# Designing a minibinder for an archaeal DUF5655 protein

The target is a DUF5655 domain-containing protein from Archaea.

Target sequence: MEWVKNPTLLPLWDRLRVIAKEHEGALDLLRDDPGYYKLVRKRSGSQFDPFLAICIQRQHVSLYLTPLYRHPHLTSEMPAVLRTHKTGKCTLRFFAEDDAAIEHVGALLQNSLMAWVEAGLIR

Starting binder: NEIEEEFEKLSAEELIAEIRRLIREFLRAKRRGDKRKAARTLKAIVIGLRVLLSGGHPEEAGDLADELNYEDEDDMTTFFVWLALAPEQ

Computed backbone of the complex, before any changes:
Amino acid sequence: MEWVKNPTLLPLWDRLRVIAKEHEGALDLLRDDPGYYKLVRKRSGSQFDPFLAICIQRQHVSLYLTPLYRHPHLTSEMPAVLRTHKTGKCTLRFFAEDDAAIEHVGALLQNSLMAWVEAGLIR
Amino acid sequence: NEIEEEFEKLSAEELIAEIRRLIREFLRAKRRGDKRKAARTLKAIVIGLRVLLSGGHPEEAGDLADELNYEDEDDMTTFFVWLALAPEQ
């Protein structure tokens, strides 16, 4: 399937993807195609829990981060420059590769992993 | 739930095809601005994804969710679909 509806967003998408790949050791990589990157936690049996996805959209790149919904401290503790990118309950949107907010994404992902460790979802 | 029971009677292949049909109907309803039909159809999609997941087809459920997420940028659509795939902690 073709995931790149706006090729000008590929550098931004890849910058976010490289940050997220540093956390693959605790999770399961389900998709890593141009324009669509997805990490999950697989349970025993046939179930899994999506952790994040990074997707090219028409005019932005979306970072979907499931822990944001159940763990509100992740939102209140993130820097204001990053918090203003939150557009939904689980969604941050990014528009430019040189956005200073991106420097804070790695810490958000680490804190999100820790929230899942504390919740017993990952070891 | 009547829809959930109907979906549970389908084979995985039949349910995948039905979910894809519902995705097309959802996108059509959104394009026409038919909010009630869009909401009903999204609920049916979420139920179908849950049945497919419970039936042992997590990869197929995830692929369908990704297809919908690609087609519809609405954060609320993504939230409900992600919630269907990530049951309570």

All structures here are generated by a model, and the effects on binding are computed from them rather than measured.

## Binder helices 4 and 5

The first candidate changes the binder's glycine 62 to alanine, asparagine 69 to serine and aspartate 75 to alanine. Gly62 grazes the target, Asn69 hydrogen-bonds to target Tyr36, and Asp75 bonds to target Thr87 and forms a salt bridge with Arg93. The combination is predicted to be damaging. Ala62 and Ser69 make only faint contact, while Ala75 rests on the target's Thr87 and Thr91. The lost polar bonds probably matter.

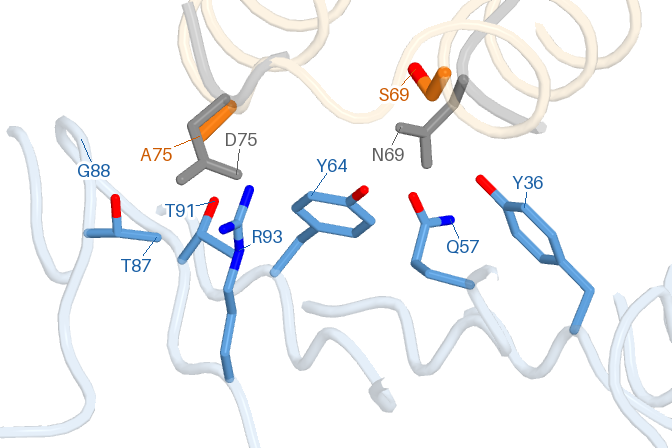
Aspartate 75 to alanine and asparagine 69 to serine, with old side chains gray, new ones orange, and target residues including Tyr36 and Arg93 blue. Each close-up shows one of several predicted models, with close polar atoms joined by dashes; a bond that most other predictions lack is treated as absent in the text.

Next come glutamate 67 to aspartate, glutamate 73 to lysine and leucine 83 to phenylalanine. On the target, Glu67 touches Met1, Glu73 pairs with Lys5 and Arg58, and Leu83 meets Tyr69. This is predicted to be severely damaging, and no reliable binding arrangement emerges. Placing lysine between positive charges is a plausible cause.

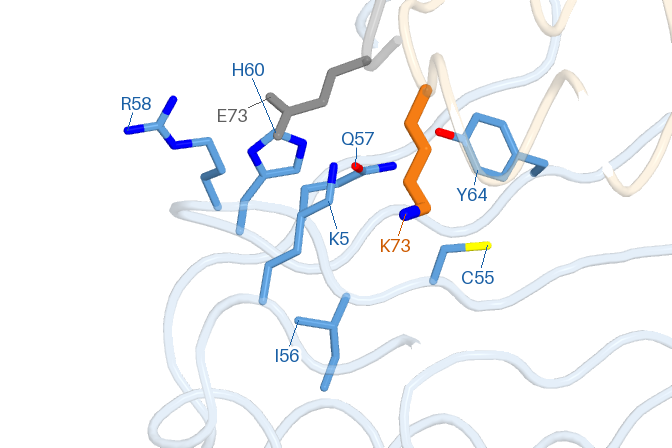
Glutamate 73 to lysine near target Lys5 and Arg58.

Asparagine 69 to tyrosine and aspartate 75 to histidine revisit the residues bonded to target Tyr36 and Arg93. The prediction is heavily damaging, with the binder's placement uncertain. The rings may fit poorly, and histidine cannot replace the negative charge.

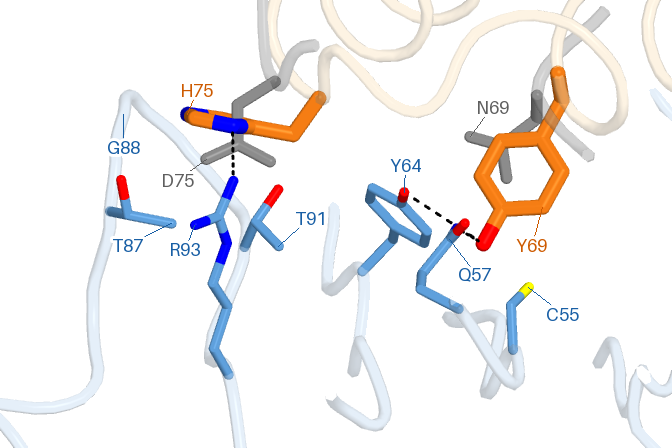
Aspartate 75 to histidine and asparagine 69 to tyrosine, with target Tyr64 and Arg93.

Another candidate combines glycine 62 to glutamine, tyrosine 70 to phenylalanine and glutamine 89 to aspartate. Gly62 has little contact, Tyr70 lies against target Met1, Trp3 and Lys5, and Gln89 bonds to target His71. These edits are predicted to be tolerated, and the starting design remains the current lead. Phe70 preserves the tyrosine's contacts, suggesting the hydroxyl is dispensable. Gln62 gains a bond to target Lys38, perhaps offsetting Asp89's loss of contact.

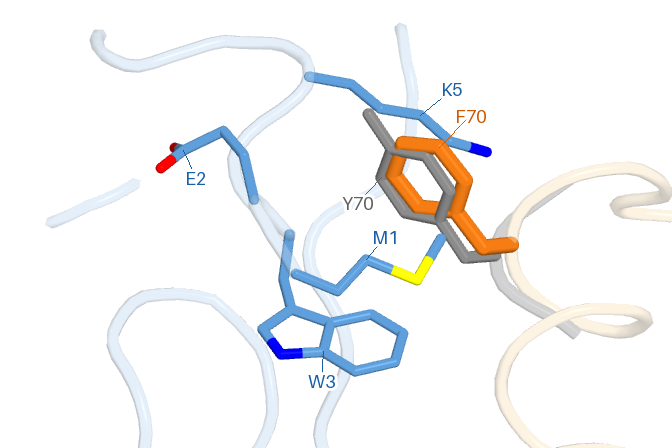
Tyrosine 70 to phenylalanine beside target Met1, Trp3 and Lys5.

Phenylalanine 79 to threonine accompanies alanine 86 to serine and glutamate 88 to aspartate. Phe79 contacts target Tyr69, Lys89 and Cys90, while the other two, in the binder's tail, hardly engage. The set is predicted to be advantageous and becomes the current lead. Thr79 meets target Tyr64 and Cys90, Ser86 remains peripheral, and Asp88 pairs with target Arg41, though close to the negative Asp49. Binder Leu53, Ala61 and Ala65 now gather against target Phe48, so improved hydrophobic packing may contribute.

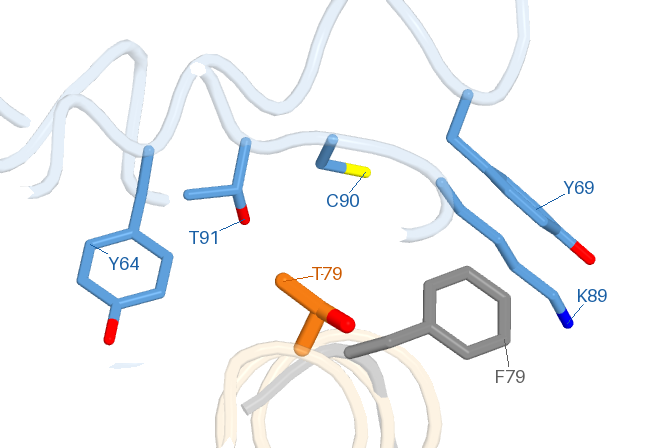
Phenylalanine 79 to threonine among target Tyr64, Tyr69 and Cys90.

## The target's sheet and adjoining loops

On this lead, alanine 61 to arginine and aspartate 75 to threonine alter a contact with target Phe48 and a polar network involving target Ser62, Tyr64, Thr87 and Arg93. The pair is predicted to be very damaging, leaving no dependable model of the complex. Crowding at position 61 or the missing charge at 75 could be responsible.

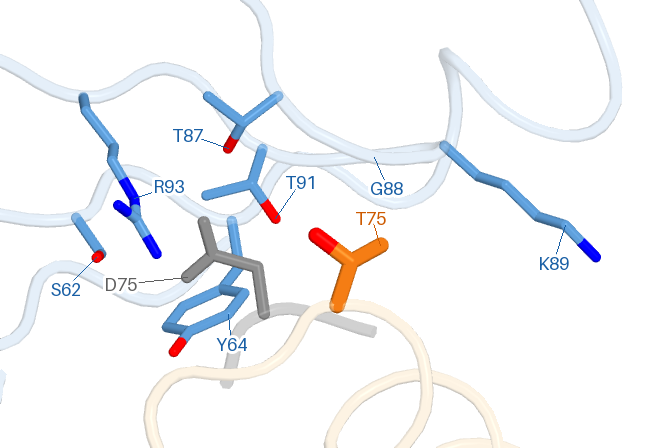
Aspartate 75 to threonine, overlaid on the earlier design's pose, near target Ser62, Tyr64 and Arg93.

The next edits are aspartate 66 to methionine, leucine 83 to isoleucine and leucine 85 to phenylalanine. Asp66 bridges the target's Arg31 and Lys38, and the leucines touch its Tyr69 and Phe48, respectively. The predicted effect is damaging. The binder shifts, with Ile83 still on target Tyr69 and Phe85 on Pro50. Met66 nestles among aromatic residues but forms no salt bridges, a likely cost alongside reduced packing on target Phe48.

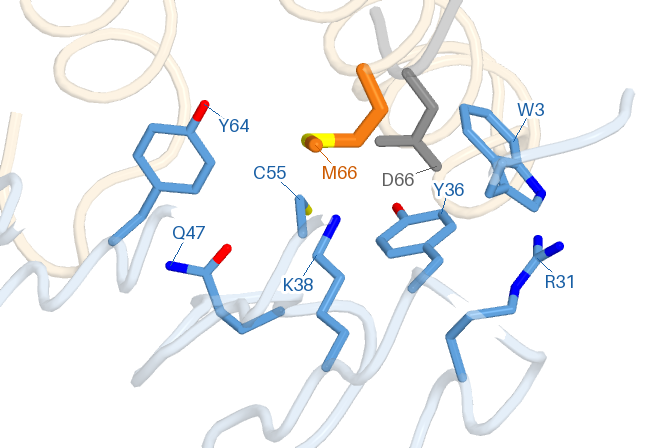
Aspartate 66 to methionine near target Trp3, Arg31, Tyr36 and Lys38.

Threonine 79 to glutamate and leucine 85 to valine replace residues resting on target Tyr64 and Cys90, and on Phe48, respectively. Predicted to be advantageous, this candidate becomes the current lead. The binder repositions, and Glu79 hydrogen-bonds to the backbone of target Lys89, Cys90 and Thr91, and to the Thr91 side chain. A carboxylate is well suited to accepting bonds from a loop's backbone amides. Val85 moves to target Pro50 and binder Leu83 packs more broadly, so the gain may be shared.

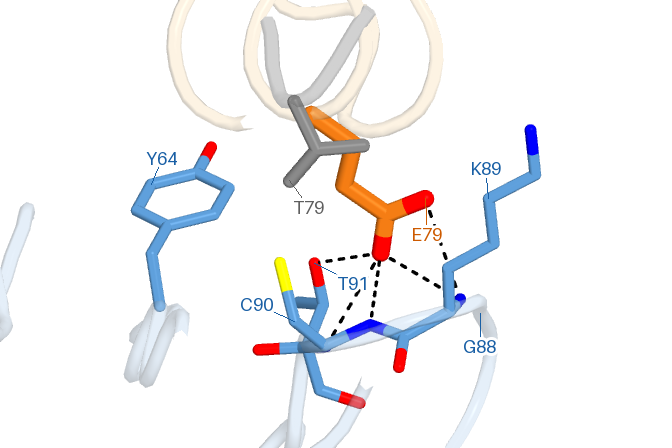
Threonine 79 to glutamate beside target Lys89, Cys90 and Thr91.

## The target's N-terminus and Tyr36

Tyrosine 70 to asparagine, glutamate 73 to aspartate and aspartate 88 to glycine follow. Tyr70 covers the target's N-terminus, Glu73 pairs with its Lys5 and Arg58, and Asp88 now bonds to its His71 and Trp116. Together they are predicted to be damaging. Asp73 keeps its salt bridges, but Asn70 loses packing on target Met1 and Lys5, and Gly88 gives up the tail's hydrogen bonds. Either loss could explain the decline.

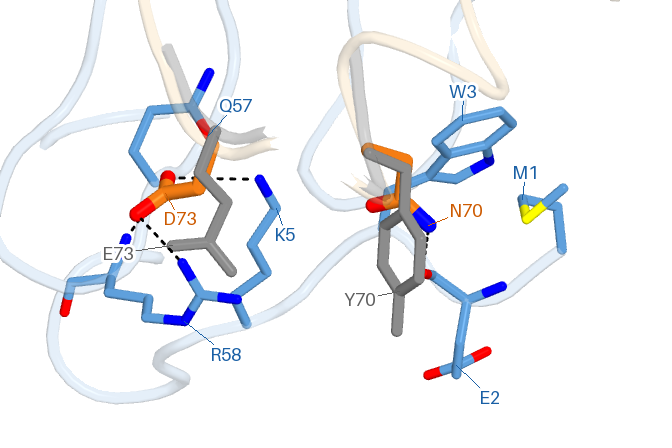
Tyrosine 70 to asparagine and glutamate 73 to aspartate, with target Trp3, Lys5 and Arg58.

The following candidate carries aspartate 66 to glutamate and glutamine 89 to asparagine. Besides its salt bridges, Asp66 contacts target Trp3 and bonds to Tyr36; Gln89 only brushes target Arg70. The result is predicted to be damaging. Asn89 stays marginal. Glu66 retains the salt bridges but leaves both aromatic residues, and binder Asn69 loses its bond to target Tyr64, possibly leaving this patch poorly covered.

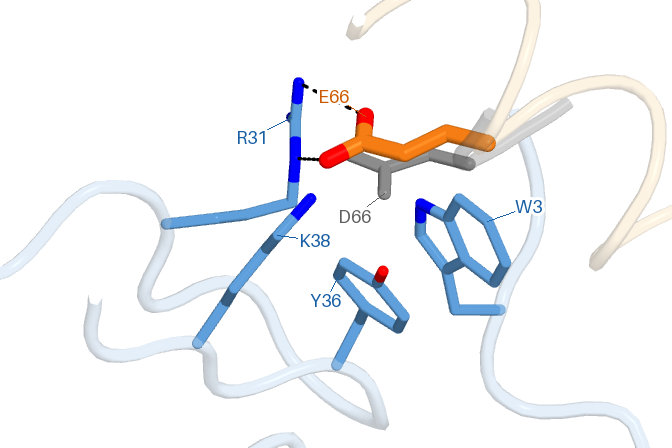
Aspartate 66 to glutamate with target Trp3, Arg31, Tyr36 and Lys38.

Aspartate 66 to glutamate returns, now with proline 58 to glutamate and asparagine 69 to glutamine. Asp66 has the same partners, Pro58 skims target Ser46 and Phe48, and Asn69 bonds to target Tyr64. This combination is predicted to be strongly advantageous and takes over as the current lead. Glu58 bonds to target Ser46, Glu66 contacts target Met1 and Trp3 while pairing with Arg31, and binder Ala61 and Ala65 return to target Phe48. The longer Gln69 reaches target Trp3 and bonds to Tyr36, perhaps supplying what Glu66 lacked before. The value of Glu66 appears to depend on its companions.

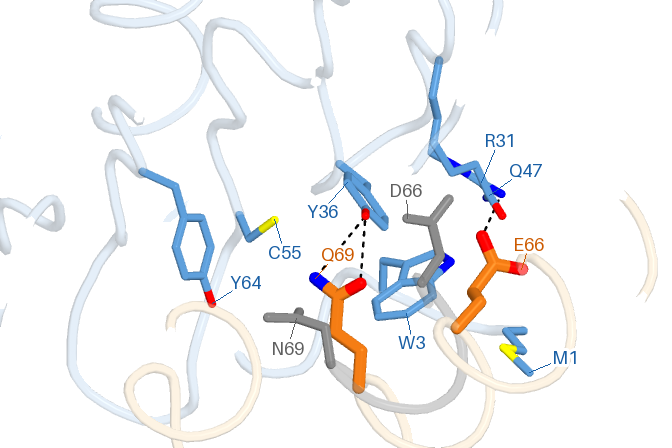
Aspartate 66 to glutamate and asparagine 69 to glutamine, with target Trp3, Arg31 and Tyr36.

## Aromatic contacts and charged sites

Tyrosine 70 to tryptophan is tested with tryptophan 82 to leucine and leucine 83 to isoleucine. Tyr70 lines the target's N-terminus, Trp82 spans its Lys38, Pro50, Ala53 and Tyr64, and Leu83 meets its Thr66, Tyr69, Lys89 and Cys90. The edits are predicted to be damaging. Trp70 keeps similar contacts, but Leu82 no longer reaches target Lys38 or Ala53, and Ile83 loses Thr66. The smaller leucine probably underfills its site.

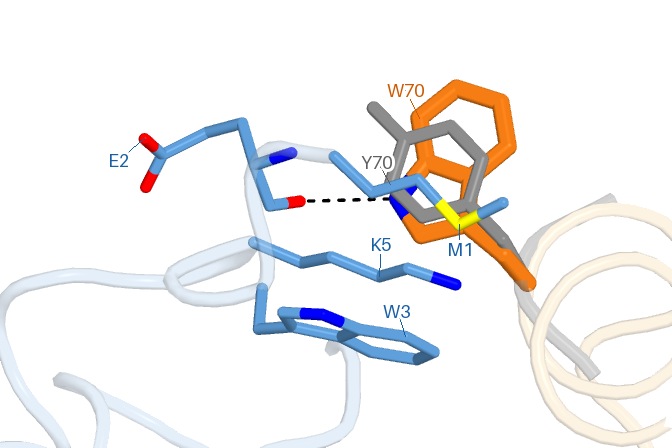
Tyrosine 70 to tryptophan against target Met1, Glu2, Trp3 and Lys5.

Alanine 65 to isoleucine, glutamine 69 to glutamate and glutamate 79 to arginine alter contacts with the target's Phe48, Tyr36 and Lys89–Thr91 loop, respectively. A deeply damaging effect is predicted, and the binder finds no convincing placement. Arginine cannot accept the loop's hydrogen bonds, although added bulk at 65 or charge at 69 may also interfere.

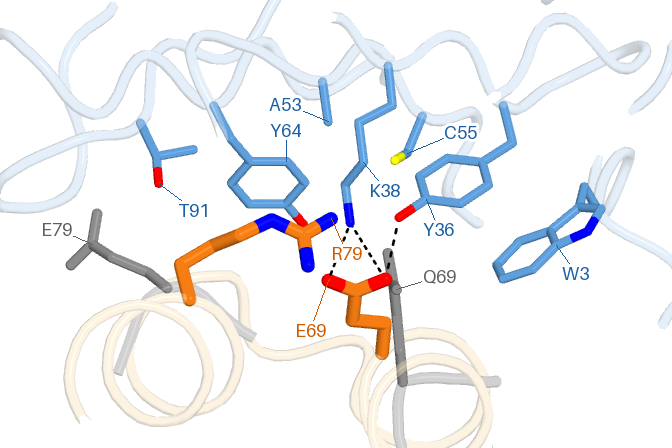
Glutamate 79 to arginine and glutamine 69 to glutamate, with target Trp3, Tyr36 and Thr91.

Aspartate 75 to glutamate is paired with glutamate 79 to isoleucine. Asp75 engages target His60, Ser62 and Arg93, while Glu79 holds the target's Lys89–Thr91 loop. This candidate is predicted to be damaging. Glu75 preserves its polar partners, whereas Ile79 merely rests against target Tyr64 and Cys90, making the lost loop bonds the likelier explanation.

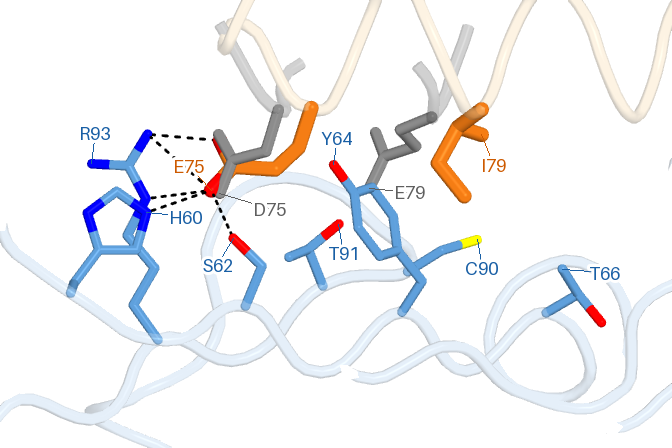
Aspartate 75 to glutamate and glutamate 79 to isoleucine, with target Ser62, Cys90 and Arg93.

Next are glutamate 66 to arginine, glutamate 73 to aspartate and tryptophan 82 to leucine. Glu66 pairs with target Arg31, Glu73 with Lys5 and Arg58, and Trp82 fills the site beside target Tyr64. The prediction is sharply damaging. Arg66 finds new backbone bonds and Asp73 keeps its salt bridges. However, position 66 loses its charge pairing, Leu82 covers less surface, and binder Ala61 and Ala65 leave target Phe48. These losses apparently outweigh the additions.

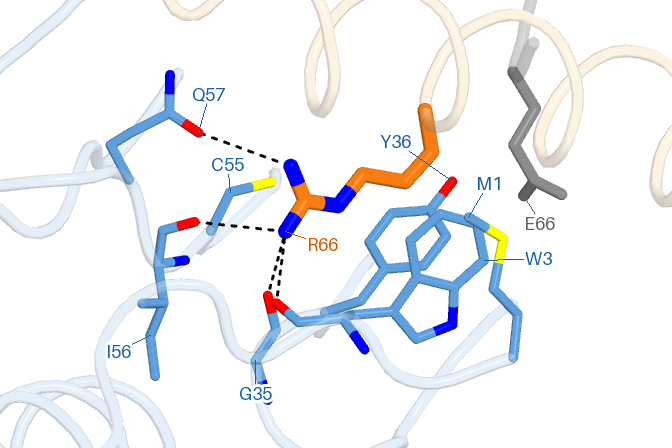
Glutamate 66 to arginine near target Trp3, Tyr36 and Gln57.

## Helix 5 and the binder's tail

Leucine 83 to methionine joins serine 86 to methionine and aspartate 88 to threonine. Leu83 sits between target Tyr69 and Cys90, Ser86 bonds to the backbone of target Phe48, and Asp88 now has only glancing contacts. The change is predicted to be damaging. Thr88 remains peripheral, Met83 loses target Lys89 and Cys90, and Met86 trades the hydrogen bond for packing on target Pro50 and Thr66, possibly a poor exchange.

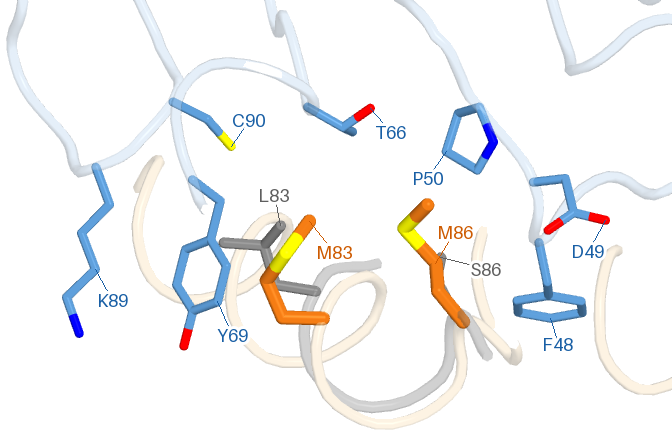
Leucine 83 to methionine and serine 86 to methionine, with target Phe48, Pro50 and Tyr69.

Glutamate 73 to aspartate comes with methionine 76 to aspartate and glutamine 89 to asparagine. Glu73 bridges target Lys5 and Arg58, Met76 covers target Thr87 and Thr91, and Gln89 makes slight contact. These edits are predicted to be damaging. Asp73 retains both bridges and Asn89 stays marginal, but Asp76 has no stable partner, pointing to lost methionine packing.

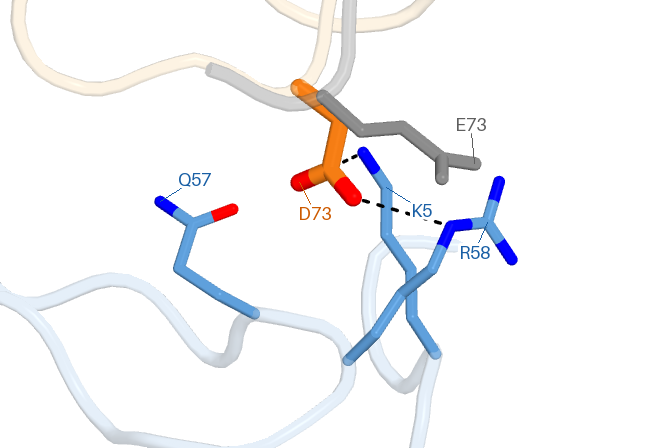
Glutamate 73 to aspartate near target Lys5, Gln57 and Arg58.

## What the predictions favor

The best design is the lead established by Glu58, Glu66 and Gln69, which also inherits Glu79, Val85, Ser86 and Asp88. Its modelled interface is confident, and its predicted binding is much better than the starting design's.

Final binder: NEIEEEFEKLSAEELIAEIRRLIREFLRAKRRGDKRKAARTLKAIVIGLRVLLSGGHEEEAGDLAEELQYEDEDDMTTEFVWLAVSPDQ

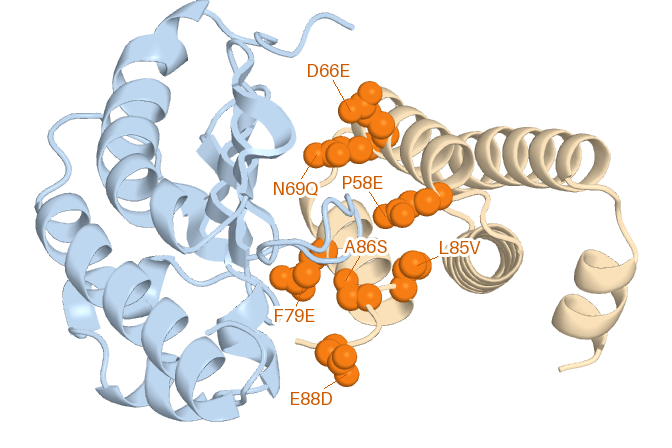
The final complex, with the target pale blue, the binder pale orange and side chains that differ from the start as orange spheres.

Because edits came in groups, individual preferences are inferences. The predictions favor acidic binder residues at 66, 73 and 75, facing the target's Arg31, Lys5 and Arg58, and Arg93, respectively. They also favor Glu79 against the target's Lys89–Thr91 backbone, and Glu66 together with Gln69 and Glu58, which reach target Tyr36 and Ser46.

For packing, they favor an aromatic residue at binder position 70, with phenylalanine tolerated, along with Met76, the large Trp82 and Leu83. Small alanines at 61 and 65 suit target Phe48, whose backbone bonds to binder Ser86.

They argue against positive charge at binder positions 66, 73 or 79, removing the acid at 75, enlarging either alanine, or shrinking Trp82. New contacts at the edges are not predicted to make up reliably for losing these charge pairs and close fits.